The target is a response regulatory domain-containing protein.

Target sequence: MLVVDDNKVIRQLIRVNLELEGIEVVTAADGAECLEVVHQVRPDLVTLDVAMPRLDGLRAAARLRSDPRTRDLPLAIISACTRYEVESGLEVGVDAFLAKPFEPGELVRVVRQLIERRRRGSGGRDGVSGGGTSEGSDLGGAERAAGHASG

Starting minibinder sequence: SRRRLRRERKRLLREFSKVLEETLSLLEELMRRNGNSPRNRRFARRLFRFADKYFHVADNEEDFDEEEEEEFAEELEDFREFRRELKRQLQ

Structure prediction before any mutation:
Amino acid sequence: MLVVDDNKVIRQLIRVNLELEGIEVVTAADGAECLEVVHQVRPDLVTLDVAMPRLDGLRAAARLRSDPRTRDLPLAIISACTRYEVESGLEVGVDAFLAKPFEPGELVRVVRQLIERRRRGSGGRDGVSGGGTSEGSDLGGAERAAGHASG
Amino acid sequence: SRRRLRRERKRLLREFSKVLEETLSLLEELMRRNGNSPRNRRFARRLFRFADKYFHVADNEEDFDEEEEEEFAEELEDFREFRRELKRQLQ
Repeated sequence: MLVVDDNKVIRQLIRVNLELEGIEVVTAADGAECLEVVHQVRPDLVTLDVAMPRLDGLRAAARLRSDPRTRDLPLAIISACTRYEVESGLEVGVDAFLAKPFEPGELVRVVRQLIERRRRGSGGRDGVSGGGTSEGSDLGGAERAAGHASG
Repeated sequence: SRRRLRRERKRLLREFSKVLEETLSLLEELMRRNGNSPRNRRFARRLFRFADKYFHVADNEEDFDEEEEEEFAEELEDFREFRRELKRQLQ
């Protein structure tokens, strides 16, 4: 999986907690690095911190959703989980939220659940009977006032 | 005295950050040595709680009152004790 956070200490803390649970982790320092490496790493899940300089986690998630190669990639947002951040993440189509402060056990549990959902979805037992459900999330809904949200 | 409390907050945050970085390095060395053990998992969870306390204070840029300063200084002392515990495990 890929962990994206601009704070080196937080990034490494998340990494060691996941690696001690047997999860293989690659890291990126910002949203731009995330977008650069995601096609080479081919992770089964990405976690994105919201509060990053230049390209925040919600904008990085939107870009991942707009690219056909990554639009189905499981995404989790780590944030203060303000009402605005949650609403924006739902409009972008993120799969999970981790509210700060969070317990490392909750992080591991959410990561494992999302990885397992991807494996079952890839297994394709029933084929594509609900195939029309992947309406591209329209980014227009998050356009309110240049996204200054600022909580 | 508000100036004193601002200086103490800054000093305590610097020391906490330094202990945090060193303790993380110690944990990484323990992971190289002992792998994915239940003890290392407990250490990682404890380290995460100390980091969470640090960021709670650092992100809240308001000055300490005297009770908050005392509580944070006590937390730093607990963190130093945790660091000593990790150092003992490496010997």

All structures and binding changes described here are computational predictions, not experimental observations.

## Design 1: position 20

The first mutation takes binder leucine 20, which rests against target Val9, to phenylalanine. What it does is reduce predicted binding relative to the starting sequence, which remains the template. No reliable bound structure emerges, but the ring may be too bulky for this site.

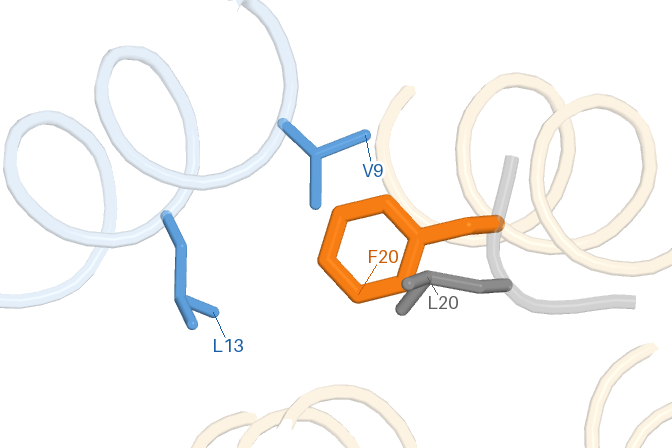
Leucine 20 to phenylalanine near target Val9 and Leu13, with the old side chain gray, the new one orange and target residues blue. In every panel, a dashed line is a polar contact in that particular model; only those that persist from model to model count as bonds in the text.

## Design 2: position 28

Binder glutamate 28, which forms a salt bridge with target Arg15, is changed to phenylalanine. Predicted affinity, with the template as reference, decreases sharply. The complex is too uncertain to interpret, leaving both the lost charge and the added bulk as possible causes.

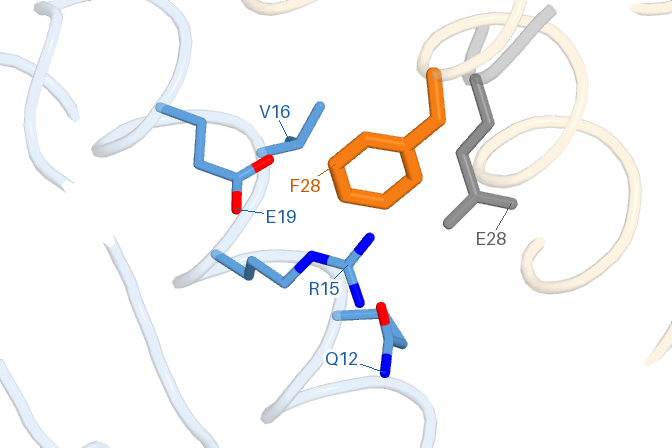
Glutamate 28 to phenylalanine, with target Gln12, Arg15, Val16 and Glu19.

## Design 3: position 47

Binder leucine 47, in contact with target Leu13, is changed to phenylalanine. The model predicts greatly impaired binding. The new contacts cannot be assigned, although a rigid ring plausibly fits less well than leucine against the target helix.

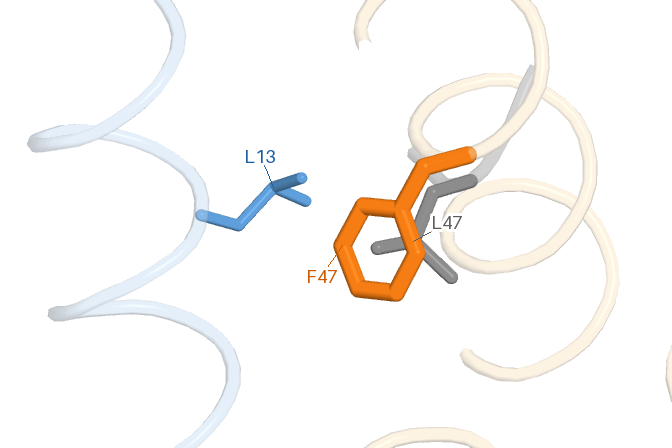
Leucine 47 to phenylalanine, beside target Leu13.

## Design 4: position 28

Binder glutamate 28, the partner of target Arg15, is now changed to glutamine. Under this mutation, predicted binding is essentially unaffected, and the template is retained.

Gln28 hydrogen-bonds to target Gln12 and touches Val16, while binder Arg41 gains a hydrogen bond to the backbone of target Leu20. These contacts may offset the lost salt bridge. Since the charge appears dispensable, phenylalanine probably suffers here from its size or lack of polarity.

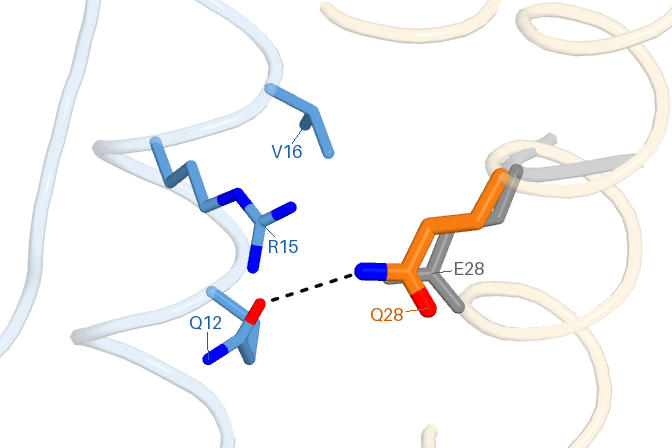
Glutamate 28 to glutamine, with target Gln12, Arg15 and Val16.

## Design 5: positions 24 and 45

The binder is altered by two mutations, leucine 24 to lysine and arginine 45 to asparagine, at residues touching target Val16 and Pro104 respectively. Its predicted grip is thereby loosened. No dependable structure is available; a charge in a hydrophobic contact, a shorter reach toward the proline, or both could be responsible.

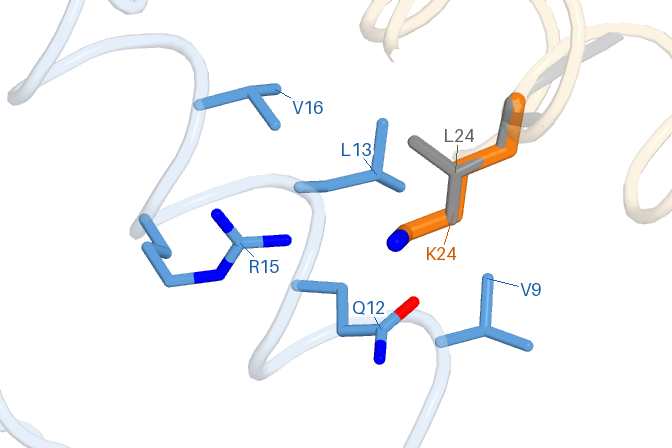
Leucine 24 to lysine, overlaid on the template's pose near target Val9, Gln12, Leu13 and Val16.

## Design 6: position 41

Binder arginine 41, which lies against target Leu20 and pairs with Glu21, is changed to alanine. What this does is leave predicted binding about as it was, so the template stands. Ala41 only grazes target Leu20, suggesting that the long side chain and its salt bridge contribute little net benefit.

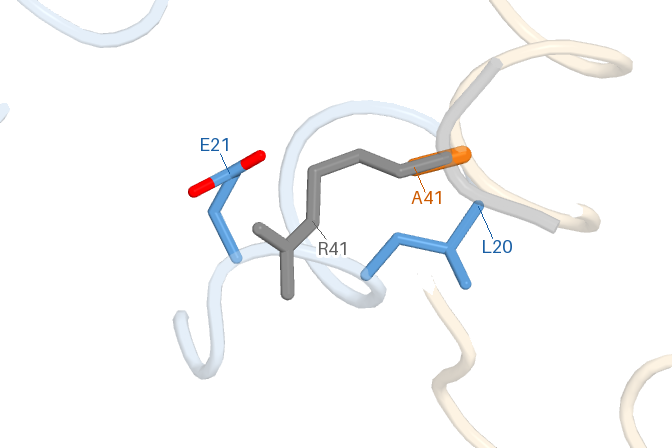
Arginine 41 to alanine, with target Leu20 and Glu21.

## Design 7: positions 31 and 55

This design changes binder methionine 31 to arginine and phenylalanine 55 to arginine. The methionine contacts target Val16 and Leu20, and the phenylalanine target Asn7 and Ile10. Predicted affinity increases greatly over the template, and both mutations are carried forward.

Arg31 forms a salt bridge with target Glu19 while still touching Leu20. Arg55 bridges to target Asp5 and Asp49 and lies along Ile10 and Lys100. Elsewhere, binder Leu24 meets target Leu13, binder Arg41 hydrogen-bonds to the backbone of target Leu20, and the backbone of binder Ala44 bonds to target Asn17.

Arginine probably suits these sites because its aliphatic stem preserves packing while its charged tip reaches acidic groups. This apparently outweighs the nearby positive charges of target Arg15 and Lys100, though the share of each mutation is unknown.

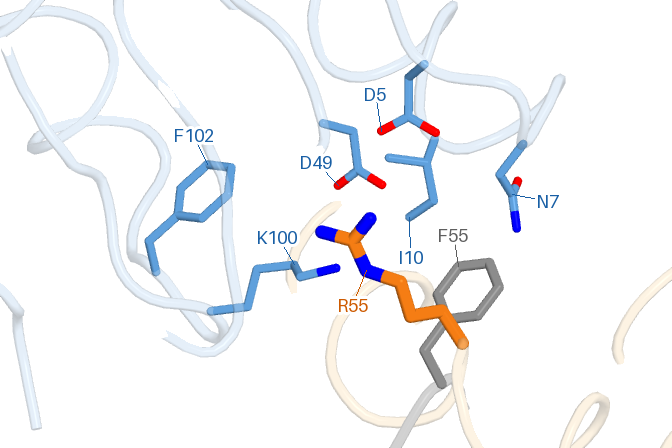
Phenylalanine 55 to arginine, among target Asp5, Asn7, Ile10, Asp49 and Lys100.

## Design 8: positions 36 and 41

Binder asparagine 36 and arginine 41 are both changed to methionine. Each touches target Leu20; the loop residue Asn36 also hydrogen-bonds to the backbone of target Glu19, while Arg41 bonds to that of target Leu20 and pairs with Glu21. Under these mutations, predicted binding is much worse.

The binder cannot be placed reliably. Methionine side chains cannot replace those polar bonds, and the earlier tolerance of Ala41 points tentatively to the loss of Asn36, although Met41 could itself be harmful.

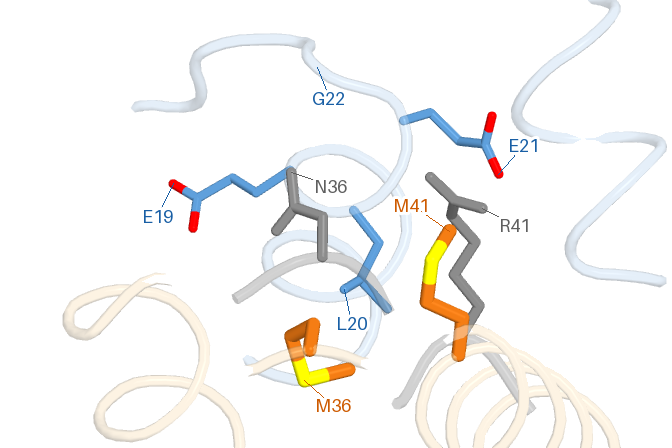
Asparagine 36 and arginine 41 to methionine, with target Glu19, Leu20, Glu21 and Gly22.

## Design 9: positions 31 and 55

The binder is altered by changing arginine 31, paired with target Glu19, to leucine, and arginine 55, paired with target Asp5 and Asp49, to phenylalanine. Its modelled grip is thereby greatly loosened.

Leu31 touches only target Leu20, and Phe55 returns to target Asn7 and Ile10. Binder Glu28 loses its bridge to target Arg15, and binder Asn36 replaces Arg41 in bonding to the backbone of target Leu20. Hydrophobic contact alone seems a poor substitute for the arginines' salt bridges.

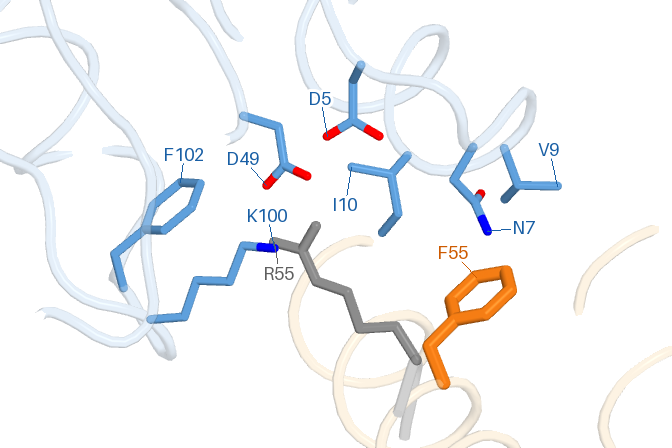
Arginine 55 to phenylalanine, among target Asp5, Asn7, Ile10 and Asp49.

## Design 10: position 48

Binder phenylalanine 48, which sits against target Leu13, Ile14, Phe102 and Pro104, is changed to leucine. What this does is boost predicted binding, and the design becomes the template.

Leu48 keeps all four contacts and adds target Asn17. Binder Arg49 now reaches target Pro104, and binder Asp52 reaches target Phe102. The smaller side chain may let the second helix settle closer while still covering the hydrophobic patch.

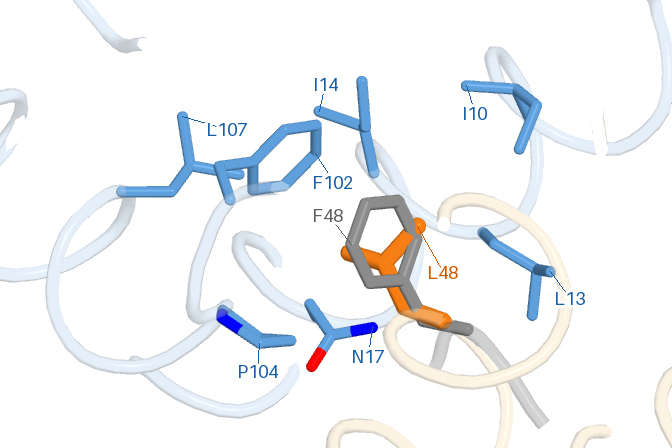
Phenylalanine 48 to leucine, with target Leu13, Ile14, Asn17, Phe102 and Pro104.

## Design 11: positions 21 and 44

Binder glutamate 21, which only brushes target Val9, is changed to leucine, and alanine 44, which touches target Asn17 and bonds to it through the backbone, to methionine. Predicted affinity falls far below that of the template. Methionine may overcrowd the close approach to Asn17, but no trustworthy structure confirms this, and the two mutations are not separated.

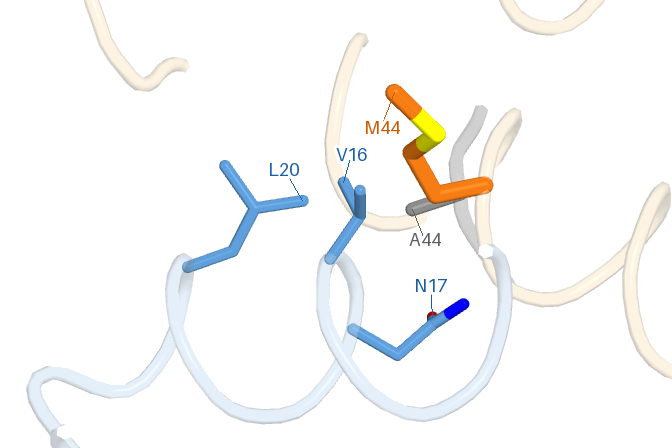
Alanine 44 to methionine, near target Val16, Asn17 and Leu20.

## Design 12: positions 48 and 55

Binder leucine 48, on the patch around target Leu13 and Phe102, is changed to valine, and arginine 55, paired with target Asp5 and Asp49, to methionine. The model predicts severely impaired binding, with no well-defined complex. Valine may be too short to span the patch, and methionine cannot form salt bridges; either could account for the loss.

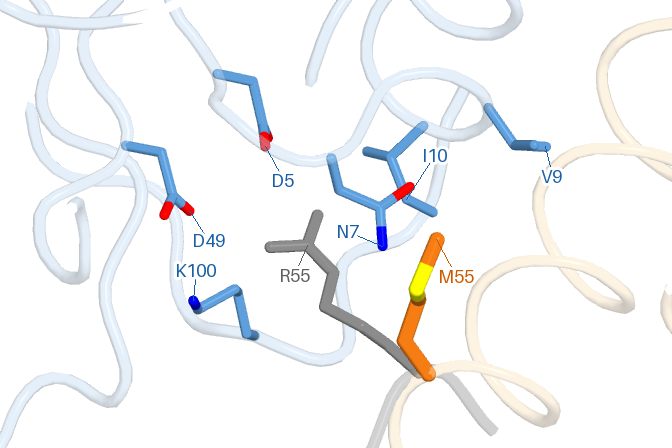
Arginine 55 to methionine, overlaid on the template's pose near target Asp5, Ile10, Asp49 and Lys100.

## Design 13: positions 48 and 80

Binder leucine 48, on that same patch, reverts to phenylalanine, while arginine 80, which has no persistent target contact, is changed to glutamate. Under these mutations, predicted binding is worse.

Phe48 lacks the contact with target Asn17, and the packing that binder Arg49 and Asp52 gained in design 10 disappears. This reversal implicates position 48, although an indirect effect of Glu80 is not excluded.

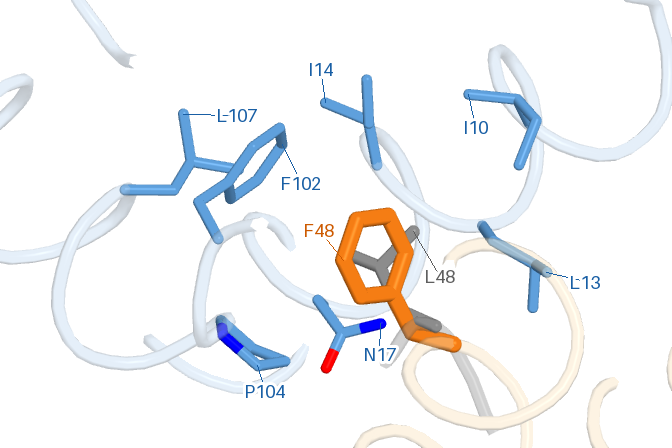
Leucine 48 to phenylalanine, with target Leu13, Ile14, Asn17, Phe102 and Pro104.

## Design 14: positions 31 and 55

The binder is altered by changing arginine 31, the partner of target Glu19, to isoleucine, and arginine 55, the partner of target Asp5 and Asp49, to threonine. Its predicted grip is thereby loosened.

Ile31 still touches target Leu20, and Thr55 target Ile10, but their salt bridges are gone. Binder Leu27 also leaves target Val16, and binder Arg41 parts from target Glu21. Again, packing without charge pairing appears less effective.

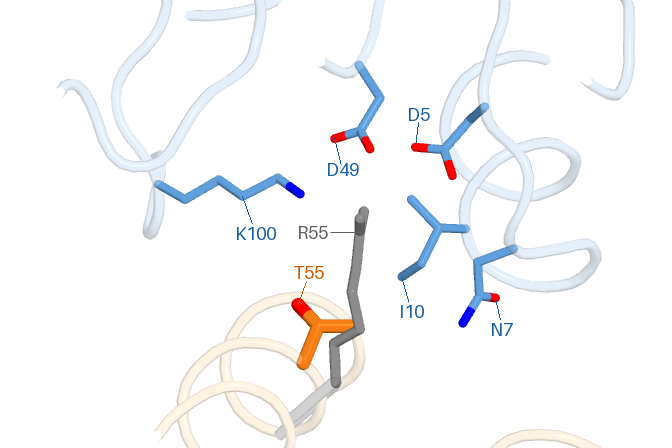
Arginine 55 to threonine, with target Asp5, Ile10 and Asp49.

## Design 15: position 71

Binder glutamate 71, on the third helix and without a stable target contact, is changed to glutamine. What this does is leave predicted binding roughly as it was, and the template is kept. Gln71 makes no lasting contact either, which probably explains the indifference.

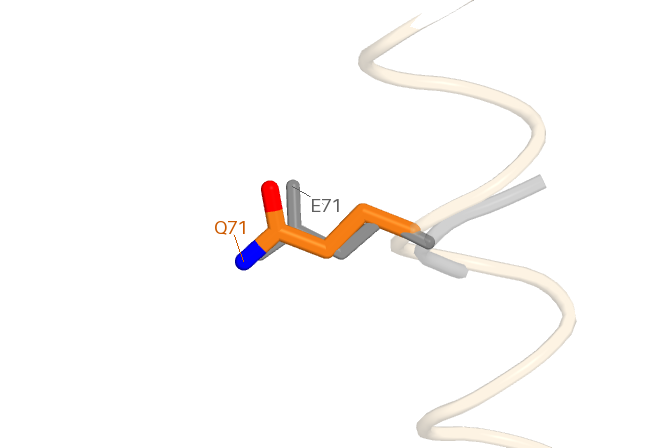
Glutamate 71 to glutamine, with no target residue near enough to draw.

## Design 16: positions 51 and 52

Binder alanine 51 is changed to valine and aspartate 52 to isoleucine. The alanine scarcely reaches target Ile10 and Leu13, whereas the aspartate touches target Pro101 and Phe102 and hydrogen-bonds to the latter's backbone. Predicted affinity, with the template as reference, decreases.

Val51 now packs against both its neighbors, and Ile52 keeps the packing but loses the hydrogen bond. Although contacts appear elsewhere, including binder His56 with target Pro101, binder Leu27, Leu48 and Arg55 lose their links to target Val16, Phe102 and Asp5 respectively. The added bulk may shift the binder away from more valuable interactions.

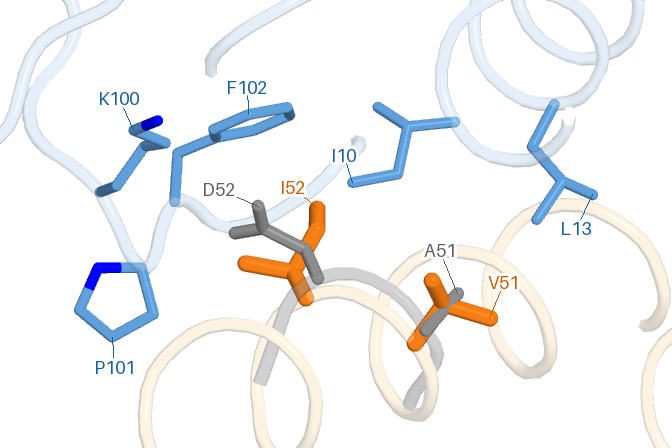
Alanine 51 to valine and aspartate 52 to isoleucine, with target Ile10, Leu13, Pro101 and Phe102.

## What the predictions favor

The best design overall is design 10, which combines methionine 31 to arginine, phenylalanine 48 to leucine and phenylalanine 55 to arginine. It is predicted to bind far better than the starting sequence, through a confidently modelled interface.

Final sequence: SRRRLRRERKRLLREFSKVLEETLSLLEELRRRNGNSPRNRRFARRLLRFADKYRHVADNEEDFDEEEEEEFAEELEDFREFRRELKRQLQ

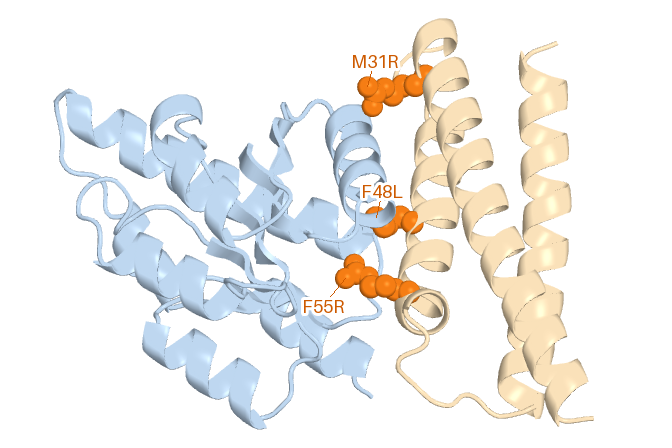
The final complex, with the target pale blue, the binder pale orange and side chains that differ from the start as orange spheres.

The predictions favor an aliphatic center flanked by charge pairs. Binder leucines 20, 24, 27 and 47 cover target Val9, Leu13 and Val16, while leucine at position 48 spans that helix and the target's Phe102 and Pro104. Arginines at binder positions 31 and 55, favored as a pair, reach target Glu19 on one side and Asp5 and Asp49 on the other. Less certainly, since they are only tested alongside other mutations, binder Asn36 and Asp52 are best kept polar and Ala44 small.

Binder positions 28 and 71 tolerate glutamine, and position 41 alanine. The predictions argue against phenylalanine at positions 20, 28, 47 and 48, against extra hydrophobic bulk at 51 and 52 together, and against exchanging the two arginines for neutral side chains.